# Designing a minibinder against ribosomal protein eS24

The target is small ribosomal subunit protein eS24 from the TACK group.

Target sequence: MKVNIISKEQNPLLKRREVKFCVDHSDMGGTPSRVQVSKQLASMLSAKSELVFVKNMTTKTGSMSANGEATVYDTMEQAKLMEPQHVLDRNKAPEKPEESKAPEEQPKEETSEEA

Starting binder sequence: SNYRARKMMYYYYREMRRRGVSEKLVEQFLRNVEKEMEEMKDEEYLMKFIRRTYLIVLKENAKQQ

A model of the two together, with the target as the first chain:
């Protein structure tokens, strides 16, 4: 798979970079996963992979390419502010495979926050 | 459909106008929300995004005073 960055824009309000990209997957049996693409984008942008989030990918009919958008946050604090926890967990490297929301003491005790 | 998300966007737009939030920040809010609604179709995600963006706008507006 080959990832091409089409554009990069800084979003100063949300403190993140907004990236448009294209993936050529002609050498693959299908569209790459979001995690595969986010890791490649992180490498290309010299960013931590845990701060890179693929928002969407759309395969063009009859082509072996996909277009998409991703975000790269400046800090994990900003990412936690903007991204839902399940997206943060899905995007992380699989270093916590044993459980998902083990009862932590504090704000996670009832991750069911109102709002 | 993003019906609920649009209602929330308009609600916060009116709130920002009532609070006297700078026109630049209001415009940035609208642009960010509209773009996100084009890129994402999960309405629960959009509702949270709109609320969080609104809070960021309020924080930024306070810094400019």

All structures and binding effects described here are computed predictions, not laboratory measurements.

## Variant 1

Together, R51->I, I56->Y and V57->W in binder helix 3 are expected to hurt binding severely. In the starting design, which is the first reference, I56 rests against target L13 and L81, V57 also meets L13, and R51 makes no lasting contact. The variant cannot be placed reliably on the target. Two bulky rings may crowd the surface around L13, though their effects cannot be separated from the change at 51.

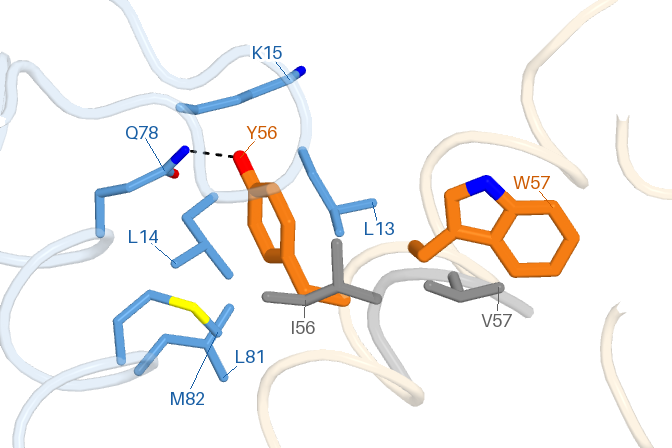
I56->Y and V57->W near target L13, L81 and M82, with old side chains gray, new ones orange and target residues blue. These views use one predicted model apiece and draw its polar contacts as dashes; a bond that most other predictions lack is treated as absent in the text.

## Variant 2

A large loss of binding is expected from E36->V, R51->I and T53->E. Again, no dependable complex emerges. Binder E36, in helix 2, forms salt bridges with target R16 and K55, which valine cannot maintain. Glutamate at 53 brings a charge to where threonine grazes the nonpolar target residues L13, L14 and M82. Either change could be costly.

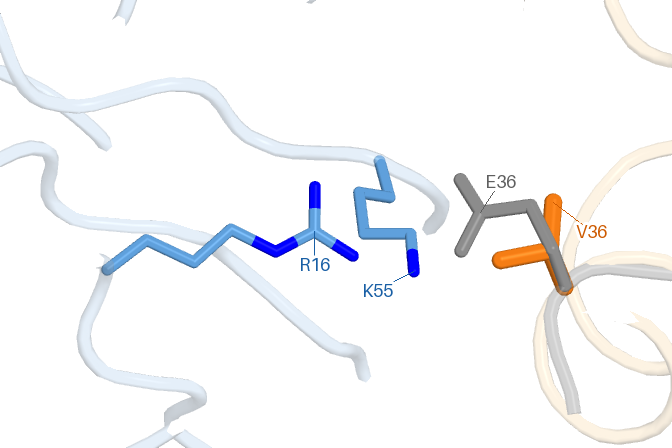
E36->V with target R16 and K55, the variant overlaid on the earlier design's pose.

## Variant 3

The combination of L25->Q, E39->L and E60->M is expected to hurt. Binder E39, in helix 2, makes a salt bridge with target K55 and a backbone hydrogen bond to N56, despite lying near the similarly charged E69. Leucine keeps only a contact with E69. Q25 gives up a faint touch on target L13, while M60 retains one. New polar links form elsewhere, but may not repay these losses.

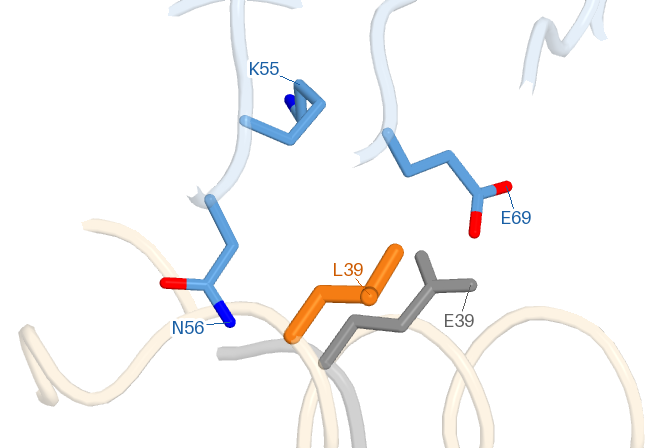
E39->L beside target K55, N56 and E69.

## Variant 4

On its own, N32->S in helix 2 is expected to help. Serine preserves the hydrogen bond that asparagine makes to target N11. Meanwhile, binder Q28 settles against target L13, and binder I56 loses contact with target L81. The shorter side chain may let the helix sit more comfortably while still satisfying its polar partner. This variant becomes the reference.

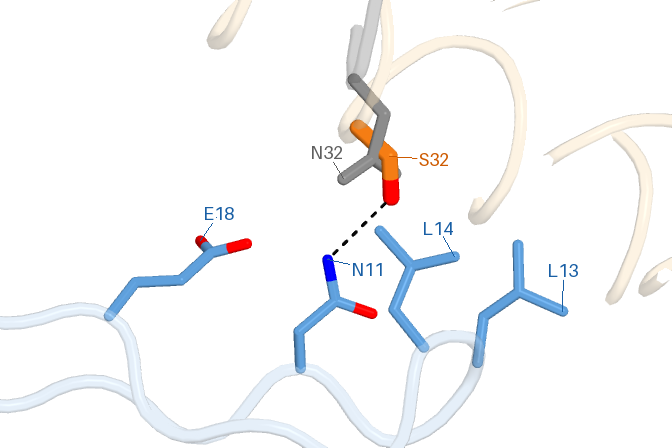
N32->S among target N11, L13, L14 and E18.

## Variant 5

With S32->D, the expected effect is sharply negative. Aspartate still hydrogen-bonds to target N11 and also presses against L14, but it puts a negative charge near target E18. Repulsion, and perhaps the cost of shielding a charge from water, would explain why both neutral residues fare better here. Serine stays.

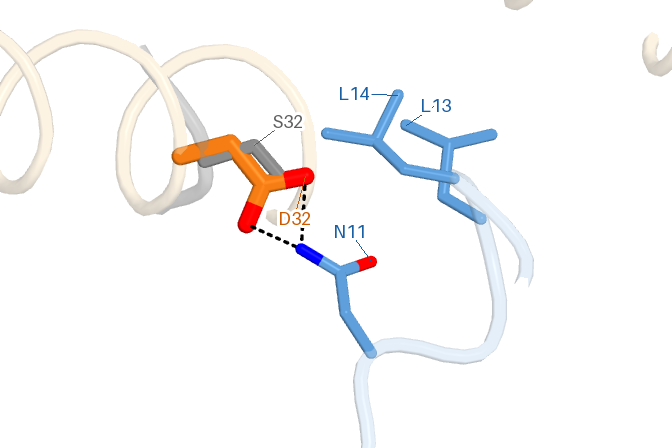
S32->D with target N11, L13 and L14.

## Variant 6

Introducing K35->A, M40->Y and F49->Y is expected to hurt greatly. Alanine removes the salt bridges from binder K35 to target E9 and E18. Both tyrosines keep their predecessors' packing and add hydrogen bonds, Y40 to target N56 and Y49 to target R16. However, binder E36 loses its bridge to target R16, and binder E39 its polar links to target K55 and N56. The new hydrogen bonds appear to be poor compensation for a disrupted charge network.

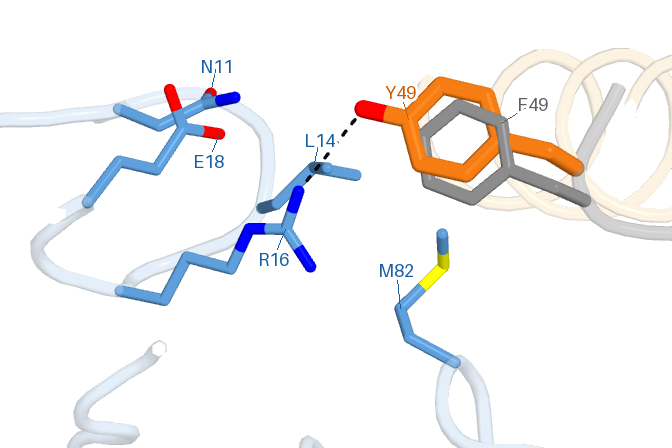
F49->Y near target L14, R16 and M82.

## Variant 7

K24->R is expected to make no real difference. Neither side chain at this helix 2 position engages the target, and the positive charge is conserved. The reference keeps lysine.

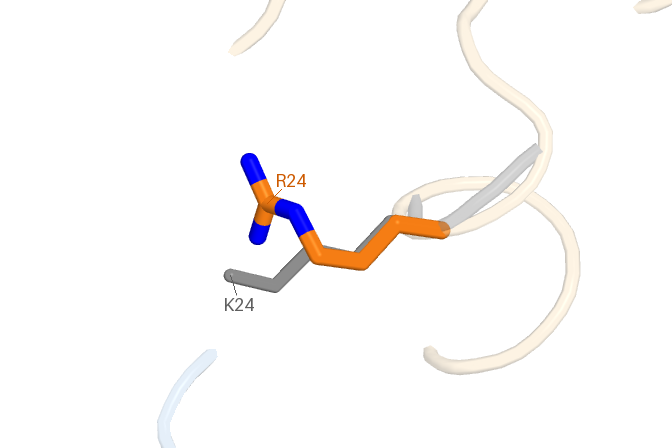
K24->R, with the old binder overlaid on the new pose and no target residue near enough to draw.

## Variant 8

The helix 2 substitutions L25->F, E36->K and E39->M are expected to hurt badly. The binder's placement becomes uncertain, so the new contacts are unknown. L25 only brushes target L13, whereas both glutamates form salt bridges with target K55. The charge reversal at 36 is a natural suspect, since it would set a lysine against the positive target residues R16 and K55.

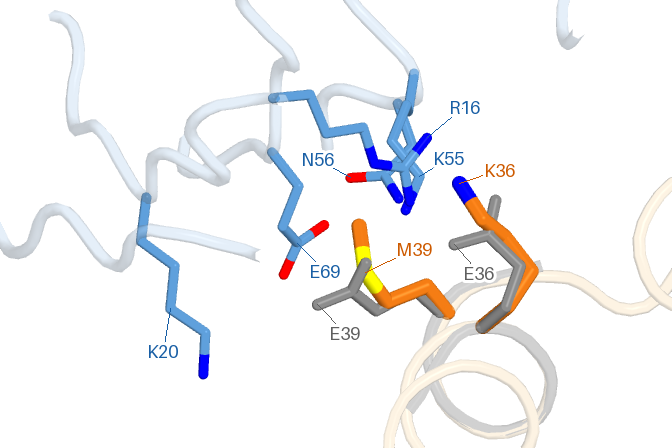
E39->M and E36->K near target R16, K55 and E69, the variant overlaid on the earlier design's pose.

## Variant 9

For Q28->W, F49->L and I56->N, the expectation is much weaker binding. Tryptophan spreads across target E9, N11, P12 and L13, where glutamine meets only L13. Yet leucine at 49 largely gives up phenylalanine's packing against target L14 and M82. Asparagine at 56 hydrogen-bonds to the backbone of target L13 but loses M82. The binder shifts, breaking salt bridges to target E9 and K55. Extra surface at 28 seemingly cannot offset weaker hydrophobic packing by helix 3.

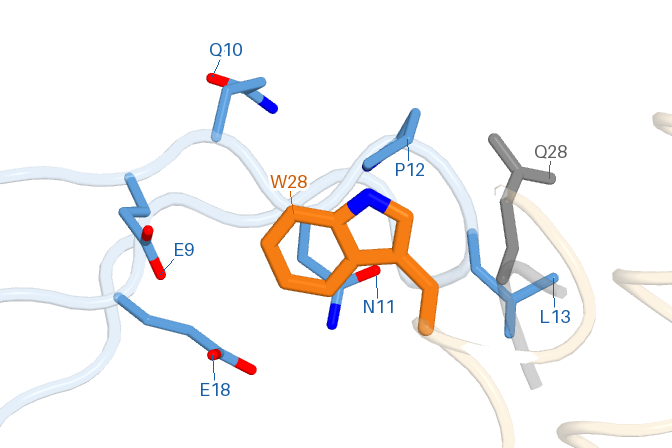
Q28->W beside target E9, N11, P12 and L13.

## Variant 10

E27->R, L46->Q and I56->M are together expected to help. Positions 27 and 46 have no persistent target contact before or after. At 56, isoleucine lies against target L13 and M82, while methionine reaches L13, L14 and Q78. A flexible, unbranched, nonpolar chain may follow this surface better, although indirect effects from the other substitutions remain possible. All three enter the reference.

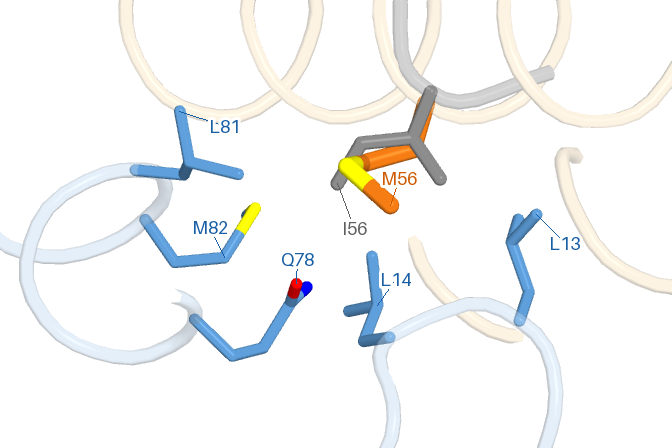
I56->M among target L13, L14, Q78 and M82.

## Variant 11

A gain in binding is expected from K35->R, E39->M and K48->Y. Arginine keeps the salt bridges to target E9 and E18 and also lies along E18, though it approaches the positive K20. Methionine gives up glutamate's polar links but nestles against target K55 and E69, removing the repulsion with E69. In helix 3, tyrosine replaces an unengaged lysine and covers target E83 and P84. Binder Y45 also gains a hydrogen bond to target K55.

The benefit may be shared among these changes, and all three are carried forward. E39->M also appears in variant 8, so the loss there more likely arises from the accompanying substitutions.

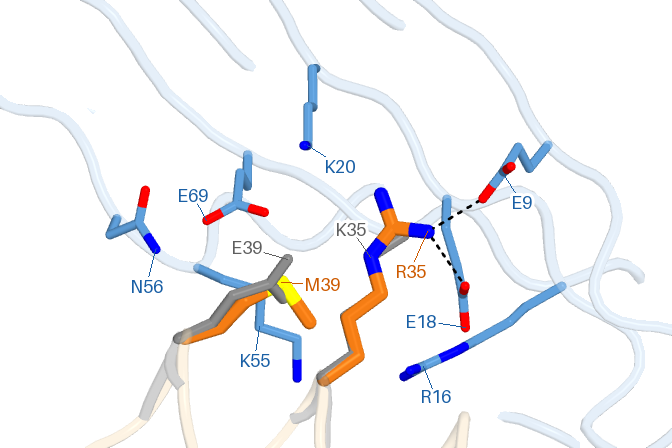
E39->M and K35->R near target E9, E18, K55 and E69, the old binder overlaid on the new pose.

## Variant 12

Combining N2->L, L25->F and E43->Y is expected to hurt. Positions 2 and 43 remain out of regular contact, and phenylalanine skims target L13 much as leucine does. Elsewhere, binder T53 and M56 lose their hold on target L14, while binder E60 gains a salt bridge to target K15. Looser packing around L14 may matter, but the substituted residues' own contacts do not explain the decline.

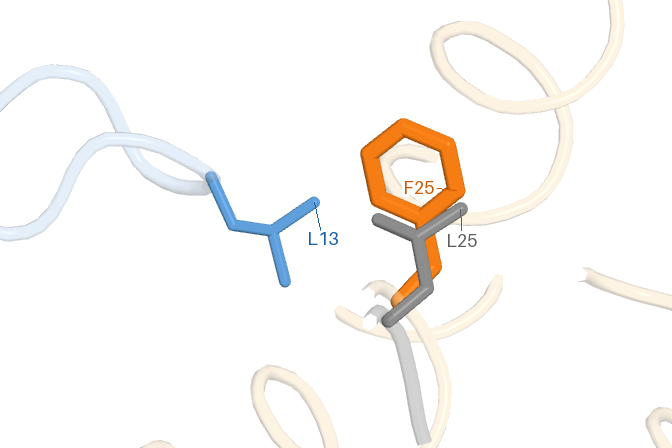
L25->F next to target L13.

## Variant 13

E60->V should leave predicted binding essentially unchanged. Both residues, late in helix 3, make only glancing contact with target L13. Binder M56 slips off target L14 without evident cost, which cautions against blaming that contact alone in variant 12. Glutamate is retained.

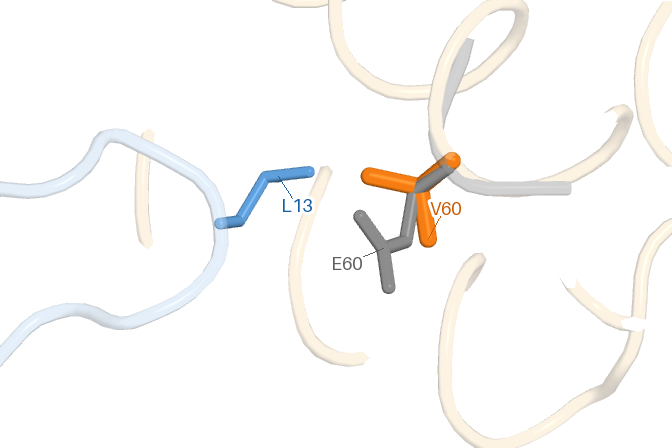
E60->V next to target L13.

## Variant 14

Neither help nor harm is expected from T53->I. Isoleucine sits against target L14 just as threonine does, suggesting that either branched, uncharged residue suffices. Binder Y45 trades hydrogen bonds with target K55 and E83 for one with H86, among other rearrangements that bring no net advantage. The reference is unchanged.

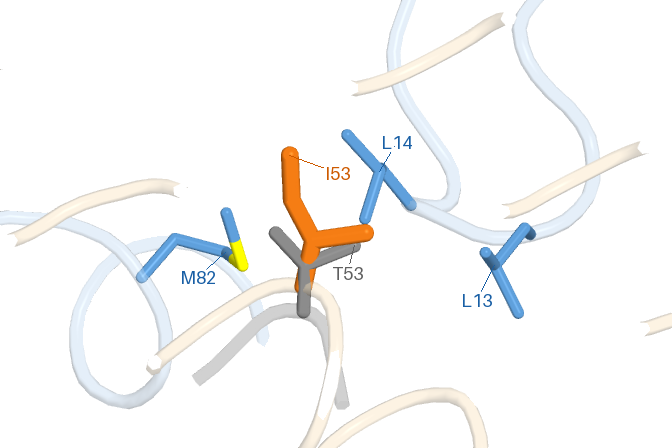
T53->I near target L13, L14 and M82.

## Variant 15

Taken together, N2->K, F29->R and R35->K are expected to hurt substantially. Position 2 stays clear of the target, and K35 preserves the bridges to target E9 and E18. At 29 in helix 2, phenylalanine only grazes target L13, while arginine leans on it and hydrogen-bonds to its backbone. However, binder R31 loses its bridge to target E9, and binder F49 and T53 part from target R16 and L14, respectively. F29 may help hold the binder's helices in place, a role poorly suited to a charged residue.

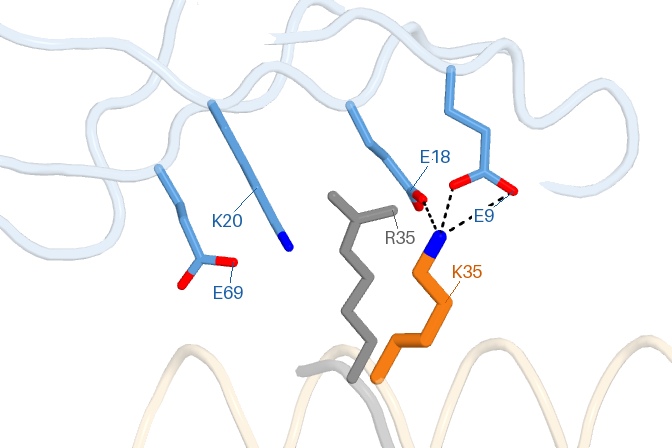
R35->K with target E9, E18, K20 and E69.

## Variant 16

Alone, R35->K is expected to be neutral. Lysine reproduces the salt bridges to target E9 and E18 and the packing along E18, so positive charge seems to be the main requirement. This points toward the other substitutions as the source of both the loss in variant 15 and the gain in variant 11. Arginine remains in the reference.

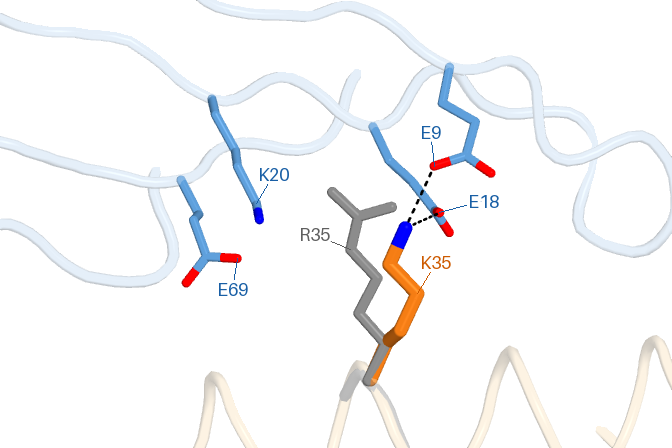
R35->K beside target E9, E18, K20 and E69.

## Variant 17

No appreciable change in binding is expected from N2->S. Neither residue in this N-terminal loop makes a sustained target contact, and asparagine stays. Tolerance here adds to the suspicion on F29->R in variant 15, although lysine at 2 is not tested alone.

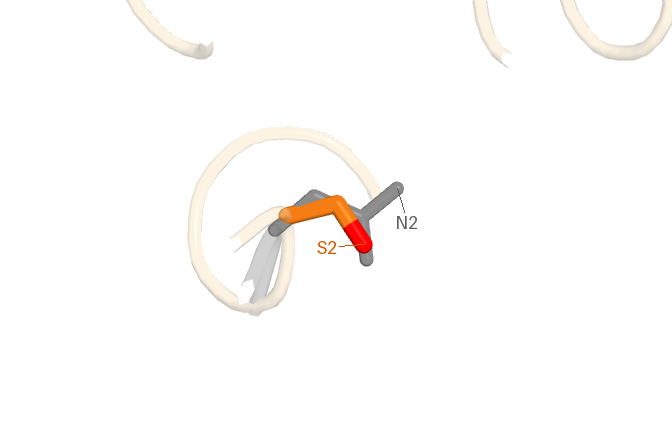
N2->S, with the old binder overlaid on the new pose and no target residue within drawing range.

## Variant 18

The set R35->K, Y48->R and R51->F is expected to hurt. K35 keeps its salt bridges, and position 51 stays unengaged. Arginine at 48 abandons tyrosine's contacts with target E83 and P84, and binder Y45 loses its hydrogen bond to target E83. Since R35->K is neutral alone, the missing ring at 48 is the likeliest cause. The reference stands.

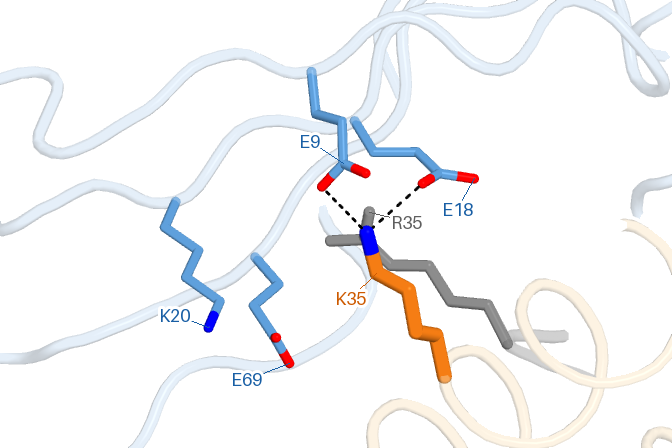
R35->K near target E9, E18, K20 and E69.

## What the predictions favor

The best design overall is variant 11, carrying E27->R, N32->S, K35->R, E39->M, L46->Q, K48->Y and I56->M. It is predicted to bind far better than the starting design, with a confidently modelled interface.

Final binder sequence: SNYRARKMMYYYYREMRRRGVSEKLVRQFLRSVEREMEMMKDEEYQMYFIRRTYLMVLKENAKQQ

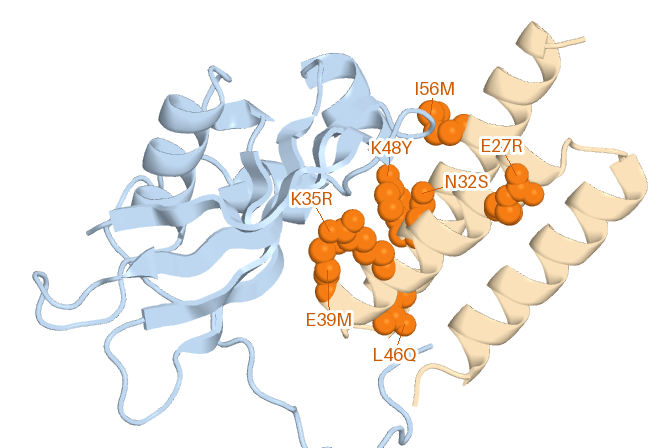
The final complex, with the target pale blue, the binder pale orange and side chains that differ from the start as orange spheres.

The predictions favor nonpolar packing from helix 3 against target L13, L14 and M82. The best arrangement has phenylalanine at binder position 49, methionine at 56, valine at 57 and threonine or isoleucine at 53, with binder R52 hydrogen-bonding to the backbone of target L81. Binder Y45 and Y48 extend the interface over target E83 and P84.

On helix 2, the predictions favor matched charges: arginine or lysine at 35, joined by binder R31, for target E9 and E18, and glutamate at 36 for target R16 and K55. Position 32 does best with small, neutral serine facing target N11. Methionine at 39 appears to suit the oppositely charged target pair K55 and E69.

The clearest thing to avoid is a negative charge at 32. Evidence from combined substitutions also argues against removing the charge at 35 or 36, adding charge at 29 or 53, placing large rings at 56 and 57, and giving up the rings at 48 or 49. The single substitutions tried at peripheral positions 2, 24 and 60 offer no predicted gain.